The target is a bacterial anti-sigma factor antagonist.

Target sequence: MEHETREVGPVSVVSLRGEVDLEHSPVARDVLLRCVRAGRHLAVDLSGVSYIDSSGIASLVEAFQESRKRGTRFSLAAVSPTAMRVFELARLDRVFTIHDRLEDALADGA

Starting binder sequence: MSEFVEEIIEALKKNFKNKEELKEEFEMLLLKIIKKIVESEENGEIRRELYKIFYEFHRKFRKFLEQ

Computed backbone of the complex, before any changes:
């Protein structure tokens, strides 16, 4: 799994690539929480994510809940149809703000 | 907690014919656990402990499947 962080104004954009699973979710969790704990709004670009399991989703949920605690914005962008089905099975599709494209997340302010 | 996790794993083994089917059912269980954690109104400290238990449970199950 690869990741990249860049700043777009007050928003941190974290792009994840590859498999976000039990093995790689600690890195994903760490990267996401680092942004949230720094008080930044967060948009997570999932366009490069080929596979996600329950541990990967738990990492996203943890960062989301920390963001809510701190009053910052948190959204997901470019979730694949395969990954969206996993979110829907867990009934987490309504918990996250999910944009079709990263550009939409940035226009909304994360 | 370790003893409880082992009991659940043994029960799952008795109900499934192969490791792939077992893996799929275990993932569904883990997703339900995440949803329950999200639905709870627990404070941040308790919620962090629940996630630690979740990851430990997933890790132990994966180790079992690799045996």

All structures and outcomes here are computed, so "better" and "worse" describe predictions about the interface and not measured affinities.

## Variant 1: E27D, I37V, R48F

The starting minibinder is the first baseline. E27D shortens a binder glutamate on helix 2 that hydrogen bonds to the side chain and backbone of target S54, despite lying near the negative target D53. I37V trims a residue that grazes target Q65, and R48F removes a positive charge near target K69.

Together, these mutations are predicted to destabilize the complex severely. No reliable binding pose emerges, so there are no new contacts to inspect. Aspartate may be too short to reach target S54, though the other mutations could also be responsible.

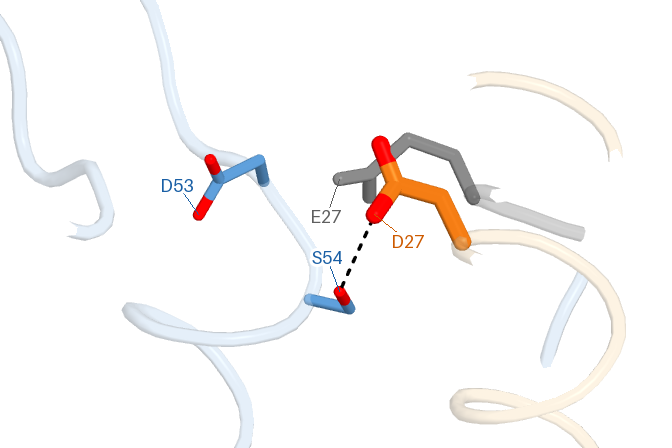
E27D is shown beside target D53 and S54, with the old side chain in gray, the new one in orange and target residues in blue. Dashes in these pictures mark polar contacts in a single prediction; the text follows the consensus of the predictions, so the two can differ.

## Variant 2: K13I, H58F

K13I changes a binder lysine on helix 1 that has no lasting contact with the target. H58F replaces a histidine on helix 3 that rests against target L22 and hydrogen bonds to target S55.

This variant is predicted to bind far worse, and its placement on the target is uncertain. Phenylalanine cannot make the histidine's hydrogen bond, which makes H58F the more obvious suspect, but a paired change cannot establish that.

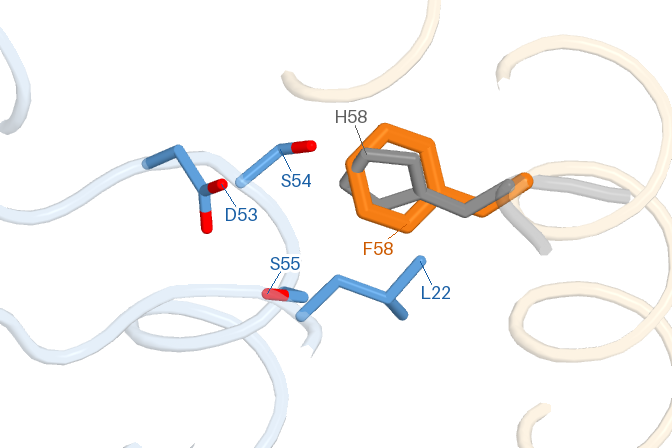
H58F is shown with target L22, D53, S54 and S55.

## Variant 3: L30A, Y51M, R59E

L30A shrinks a binder leucine lying against target S54. Y51M replaces a tyrosine that contacts target A58, E62 and Q65 and hydrogen bonds to the last of these. R59E reverses a charge at the fringe of target L22.

The combination is predicted to bind worse than the baseline. Binder M51 lies against target A58, V61 and E62 without the bond to Q65, while binder A30 hardly reaches target S54 and binder E59 only brushes target L22 and P26. Elsewhere, packing grows around target V61, A90 and L92 and thins around S54 and S55. The missing hydrogen bond and poorer coverage of these serines may outweigh the gains.

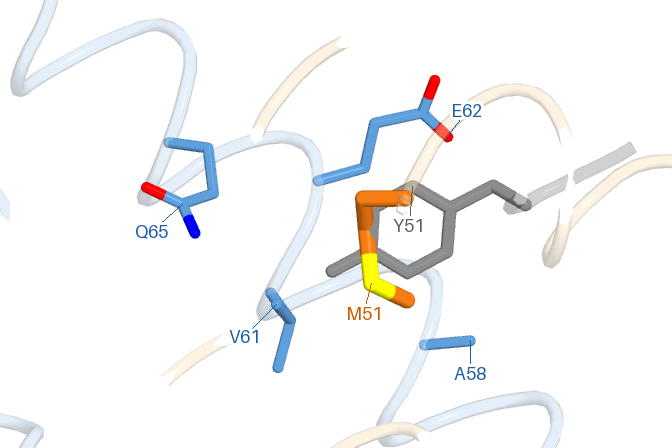
Y51M is shown with target A58, V61, E62 and Q65.

## Variant 4: L30I, R47K, R62Y

L30I moves the branch point of the binder side chain next to target S54. R47K shortens a basic residue lying against target Q65, and R62Y puts an aromatic ring where arginine meets target L22.

A large destabilization of the complex is predicted, with no dependable pose to explain it. The substitutions at binder positions 30 and 47 look conservative, but similar chemistry does not guarantee a similar fit, and none of the three can be excluded as the cause.

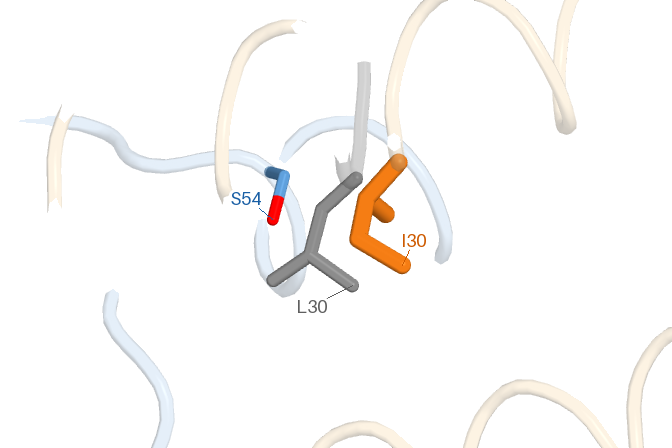
L30I is shown next to target S54.

## Variant 5: H58F

H58F now appears alone in the starting binder, replacing the histidine that touches target L22 and hydrogen bonds to target S55.

The single mutant is predicted to bind far worse, again without a credible pose. H58F is thus enough to produce a loss like that of variant 2. Among these particular binder neighbors, the larger ring may be unable to pack well enough to repay the lost hydrogen bond.

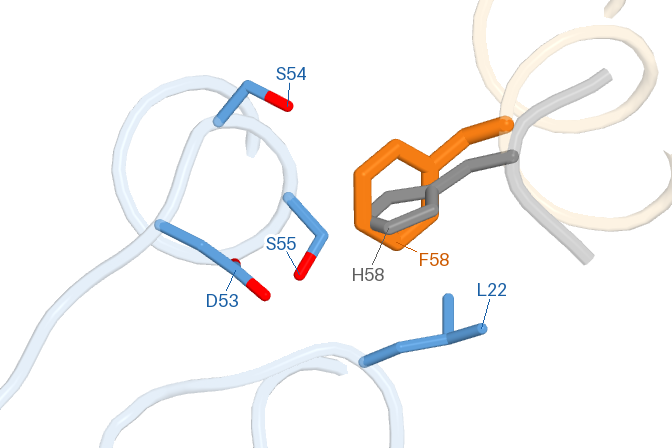
The H58F substitution appears beside target L22, D53, S54 and S55.

## Variant 6: V38L, H58V

V38L extends a binder valine that only skims target V61, Q65 and L92. H58V puts a small hydrophobic residue in place of the histidine next to target L22 and S55.

The pair is predicted to destabilize the complex, so the starting binder remains the baseline. Binder L38 does reach target V61, F64, Q65 and V95, and binder V58 still touches target L22. However, target S55 loses its hydrogen bond and its packing with binder F54 and Y55. As in variant 3, extra contact at one end of the site may not compensate for uncovering the other.

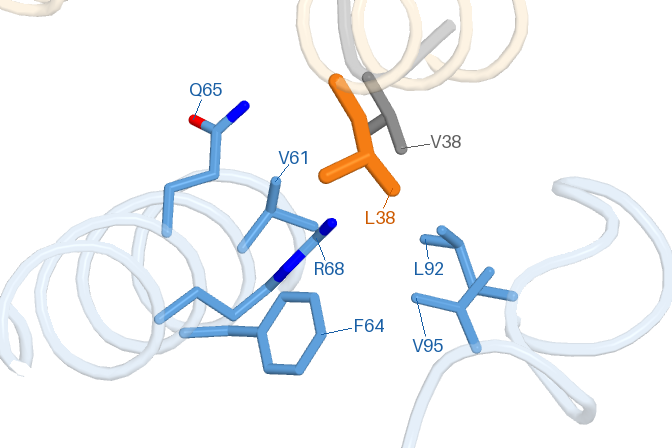
V38L is shown with target V61, F64, Q65, R68, L92 and V95.

## Variant 7: K23H, K35Q, Y51W

K23H alters a binder residue with no persistent target contact, and K35Q neutralizes a lysine lying against target R91. Y51W enlarges the aromatic residue over target A58, E62 and Q65.

This variant is predicted to bind better, and all three mutations enter the baseline. Binder W51 covers target A58, V61 and E62 while keeping a hydrogen bond to Q65. Binder Q35 contacts target A90 and R91, and binder V38 settles against target V61, L92 and V95. Binder R48 is no longer close to the like charge of target K69, although binder F54 loses contact with target S54 and S55.

Tryptophan offers both a broad surface and a hydrogen bond donor, which methionine lacks. Removing a positive charge beside target R91 may also help, so the credit cannot be assigned to one mutation.

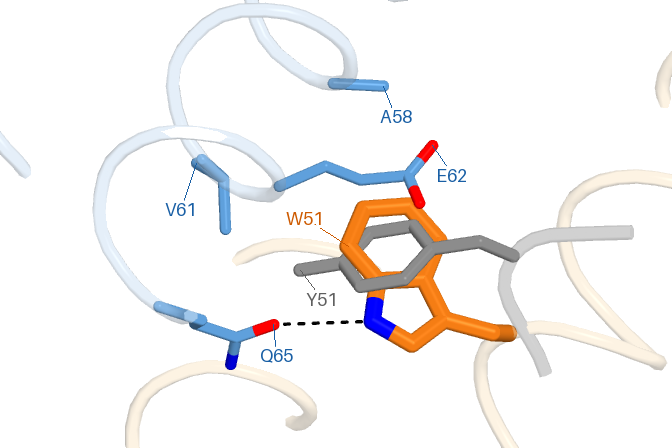
Y51W is shown with target A58, V61, E62 and Q65.

## Variant 8: R47S, R62K

In the new baseline, binder R47 only grazes target Q65, while binder R62 rests on target L22. R47S shortens and neutralizes the first, and R62K keeps the charge of the second.

Predicted binding is about the same, and neither mutation is kept. Both new residues reproduce the old contacts. Lysine, like arginine, has a hydrocarbon stem that can lie against leucine, which probably makes the exchange easy.

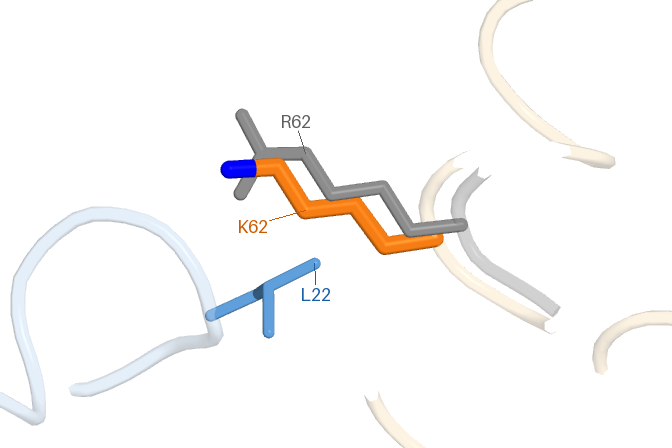
R62K is shown beside target L22.

## Variant 9: E56G

E56G removes a side chain on binder helix 3 that makes no consistent contact with the target.

The predicted stability of the complex hardly changes, and the baseline retains E56. The glycine does not engage the target either. Although glycine generally weakens helices, no such cost is evident in this result.

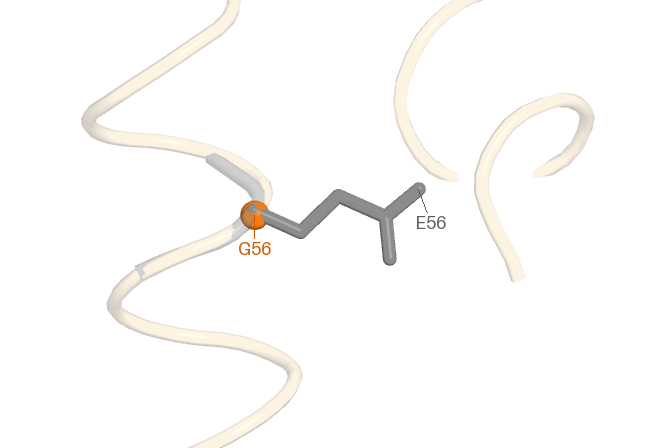
E56G is shown with no target residue near enough to be drawn.

## Variant 10: L31N, F54L, R62K

L31N puts a polar amide in place of a binder leucine that contacts target S54, V86, L89 and A90. F54L shrinks a side chain on target A58, and R62K again changes the arginine beside target L22.

The resulting binder is predicted to bind far worse and cannot be placed reliably. Since R62K is tolerated in variant 8, suspicion falls on the other two. L31N is a plausible cause, though not an isolated one, because an amide would shed water to face a largely hydrophobic patch with few hydrogen bond partners.

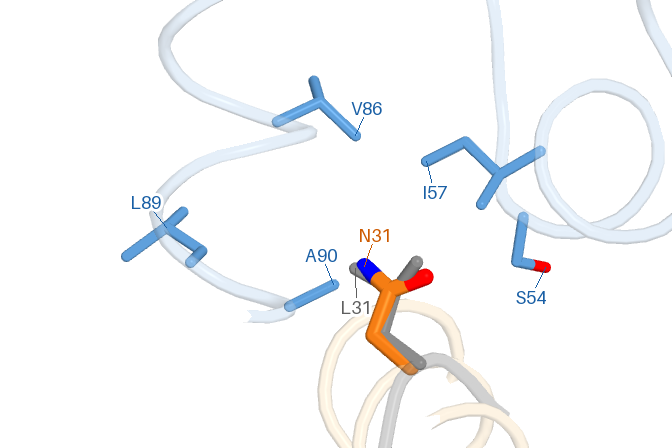
L31N is shown among target S54, I57, V86, L89 and A90.

## Variant 11: M1S, F54L, H58F

M1S changes the binder's first residue, which has no stable target contact. F54L reduces the side chain on target A58, while H58F, one helical turn away, replaces the histidine that meets target L22 and S55.

These mutations are predicted to stabilize the complex and are carried forward. Binder F58 spreads across target L22, S54, S55 and A58, while binder L54 only brushes target A58. Binder E27 gains packing against target S54, whereas binder M28 and Y55 lose theirs against target L89 and E62, respectively.

Why does H58F fare differently here? The smaller residue at binder position 54 may make room for the ring at 58. The mutations from variant 7 and M1S are also present, so this remains an inference, but a substitution's effect clearly can depend on its background.

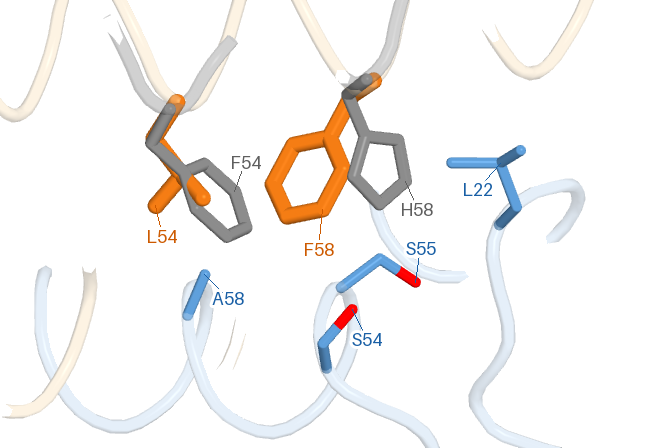
H58F and F54L are shown with target L22, S54, S55 and A58.

## Variant 12: L30T

L30T replaces the binder leucine lying against target S54 with a smaller residue bearing a hydroxyl group.

Better binding is predicted, and T30 joins the baseline. The threonine hydrogen bonds to target S54. Meanwhile, binder Y55 gains packing with target R29 and E62, and binder V38 loses it with target V61. Here the gain belongs to a single mutation, probably because a serine is better matched by a hydrogen bond partner than by a purely nonpolar neighbor.

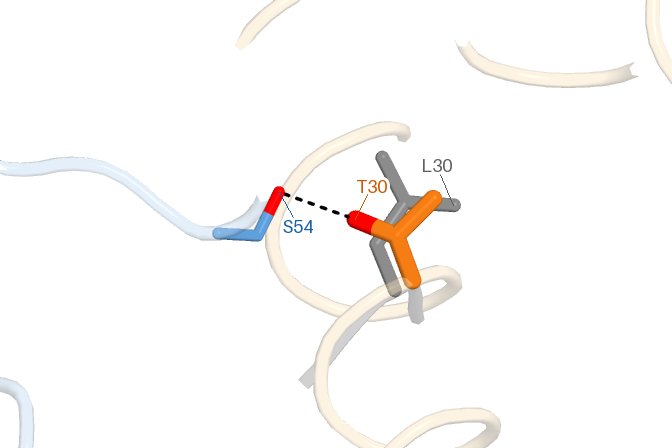
L30T is shown next to target S54.

## Variant 13: E27R, E41P, L65M

E27R reverses the charge of the binder glutamate that sits against target D53 and hydrogen bonds to target S54. E41P replaces a loop residue that forms a salt bridge with target R68. L65M changes a leucine in slight contact with target L22.

The set is predicted to destabilize the complex greatly. Binder R27 merely grazes target S54 and L89, and binder P41 and M65 have no steady partners. A positive charge near target D53 looks attractive on paper, but no salt bridge appears there. Losing the hydrogen bonds to target S54, the bridge to target R68, or both is the likely cost.

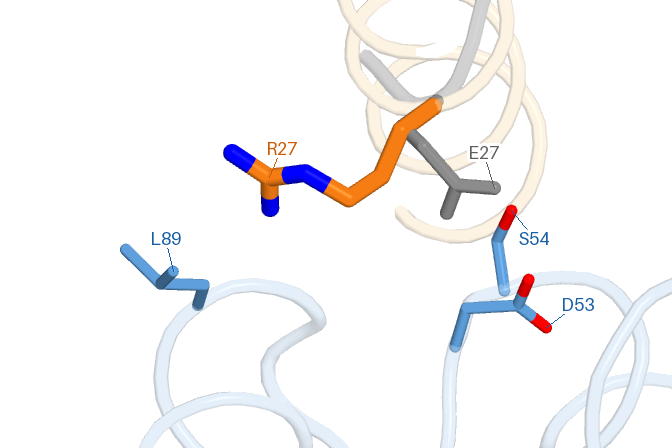
E27R is shown with target D53, S54 and L89.

## Variant 14: R47G, R62K

R47G removes a binder side chain that skims target Q65. R62K replaces an arginine that now both rests on target L22 and hydrogen bonds to its backbone.

The variant is predicted to bind about as well as the baseline, which stays in place. Binder K62 keeps the packing but not the hydrogen bond, and binder G47 has no regular contact. Binder V38 regains target V61, while the salt bridge to target R68 and the packing of binder Y55 against target E62 disappear. These changes may be minor or may offset one another.

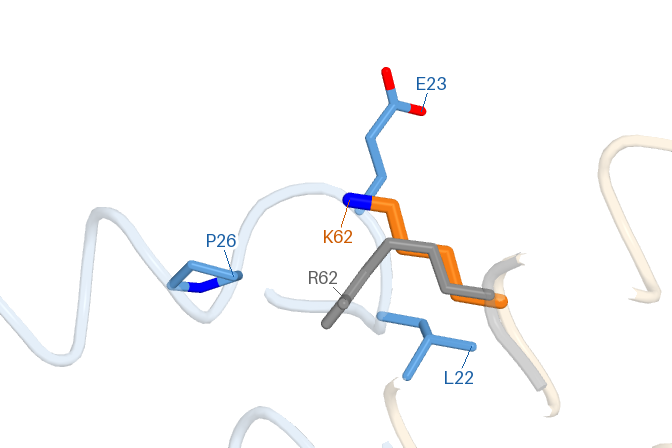
R62K is shown with target L22, E23 and P26.

## Variant 15: K17P, R62K

K17P places proline in a binder loop, at a position with no sustained target contact. R62K again replaces the arginine that lies against target L22 and bonds to its backbone.

This pair is predicted to stabilize the complex and becomes part of the baseline. Binder K62 rests on target L22 and binder P17 stays out of the interface, so the contacts do not explain the gain. The neutral results of variants 8 and 14 point tentatively to the proline, which might stiffen the loop, but it is not tested alone.

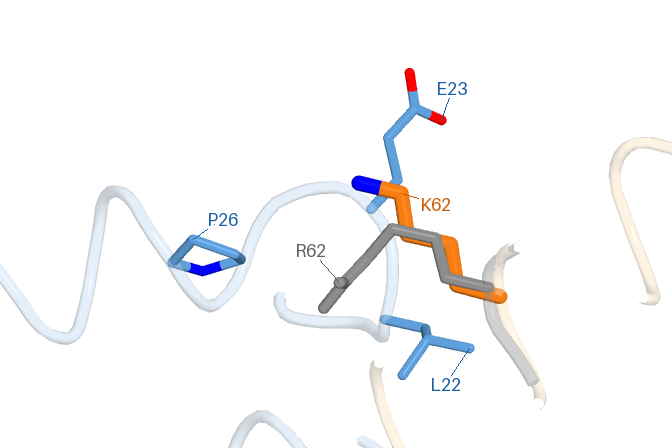
The R62K substitution appears beside target L22, E23 and P26.

## Variant 16: F58M, L65W

F58M exchanges the binder ring covering target L22, S54, S55 and A58 for a flexible chain. L65W enlarges a residue that scarcely reaches target L22.

The prediction is for worse binding, and both mutations are dropped. Binder M58 retains only target L22 and S55, and binder W65 finds no lasting contact. Binder F26 gains contact with target L22, but binder T30 now touches target S54 without hydrogen bonding to it. Methionine probably fills this space less completely than a flat ring, although the tryptophan may contribute to the loss.

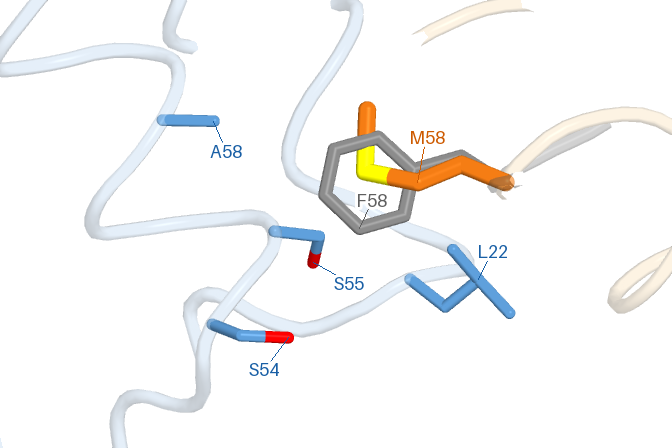
F58M is shown with target L22, S54, S55 and A58.

## Variant 17: E21A, F57L

E21A removes a charge from binder helix 2, and F57L shrinks a hydrophobic residue on helix 3. Neither original residue consistently touches the target.

Predicted binding is essentially unchanged, and the baseline is retained. The new residues also stay clear of the interface, which probably explains their small effect.

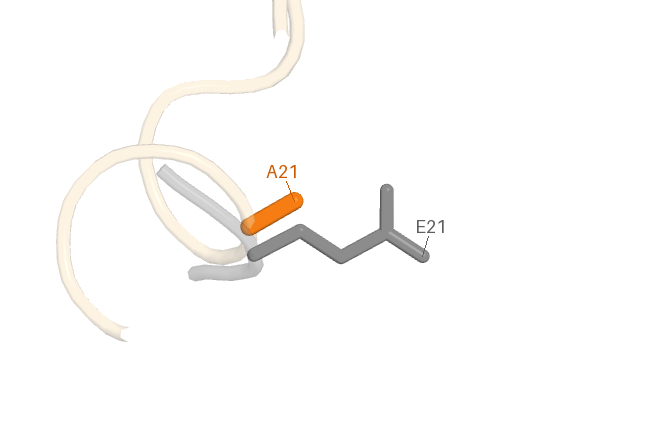
E21A is shown with no target residue close enough to be drawn.

## The final design

The best design overall is variant 15, which carries M1S, K17P, K23H, L30T, K35Q, Y51W, F54L, H58F and R62K. It is predicted to bind far better than the starting binder, and its interface is modelled with confidence.

Final binder sequence: SSEFVEEIIEALKKNFPNKEELHEEFEMLTLKIIQKIVESEENGEIRRELWKILYEFFRKFKKFLEQ

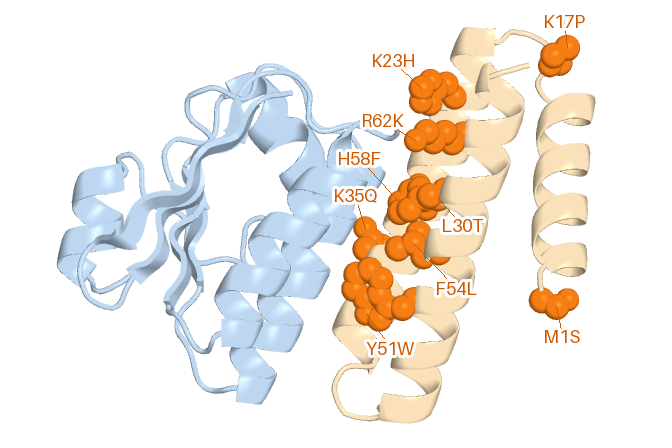
The whole final complex is shown with the target in pale blue, the binder in pale orange and the side chains that differ from the start as orange spheres.

## What this target wants from a binder

On binder helix 2, the predictions favor hydrogen bond partners for target S54, supplied by glutamate at 27 and threonine at 30. Hydrophobic residues sit alongside them, with binder L31 against target S54 and binder I34 against target S54, I57 and A58. Farther along, neutral binder Q35 hydrogen bonds to the backbone of target L89 and A90, and binder E41 in the following loop forms a salt bridge with target R68.

On binder helix 3, the favored design relies on aromatic residues. Binder W51 covers target A58, V61 and E62 and bonds to target Q65, while binder Y55 rests on target R29 and bonds to target E62. Binder F58 spans target L22, S54, S55 and A58, but is favored only in a background that includes the smaller binder L54. At binder position 62, either lysine or arginine can lie against target L22.

The predictions argue against shortening or reversing the charge of binder E27, making L31 polar, removing the acid at 41, or replacing the rings at 51 and 58 with nonaromatic side chains, though each warning comes from combined mutations. Extra contact elsewhere does not reliably make up for lost hydrogen bonds around target S54 and S55, and a bulky residue at this patch is best chosen together with its neighbors.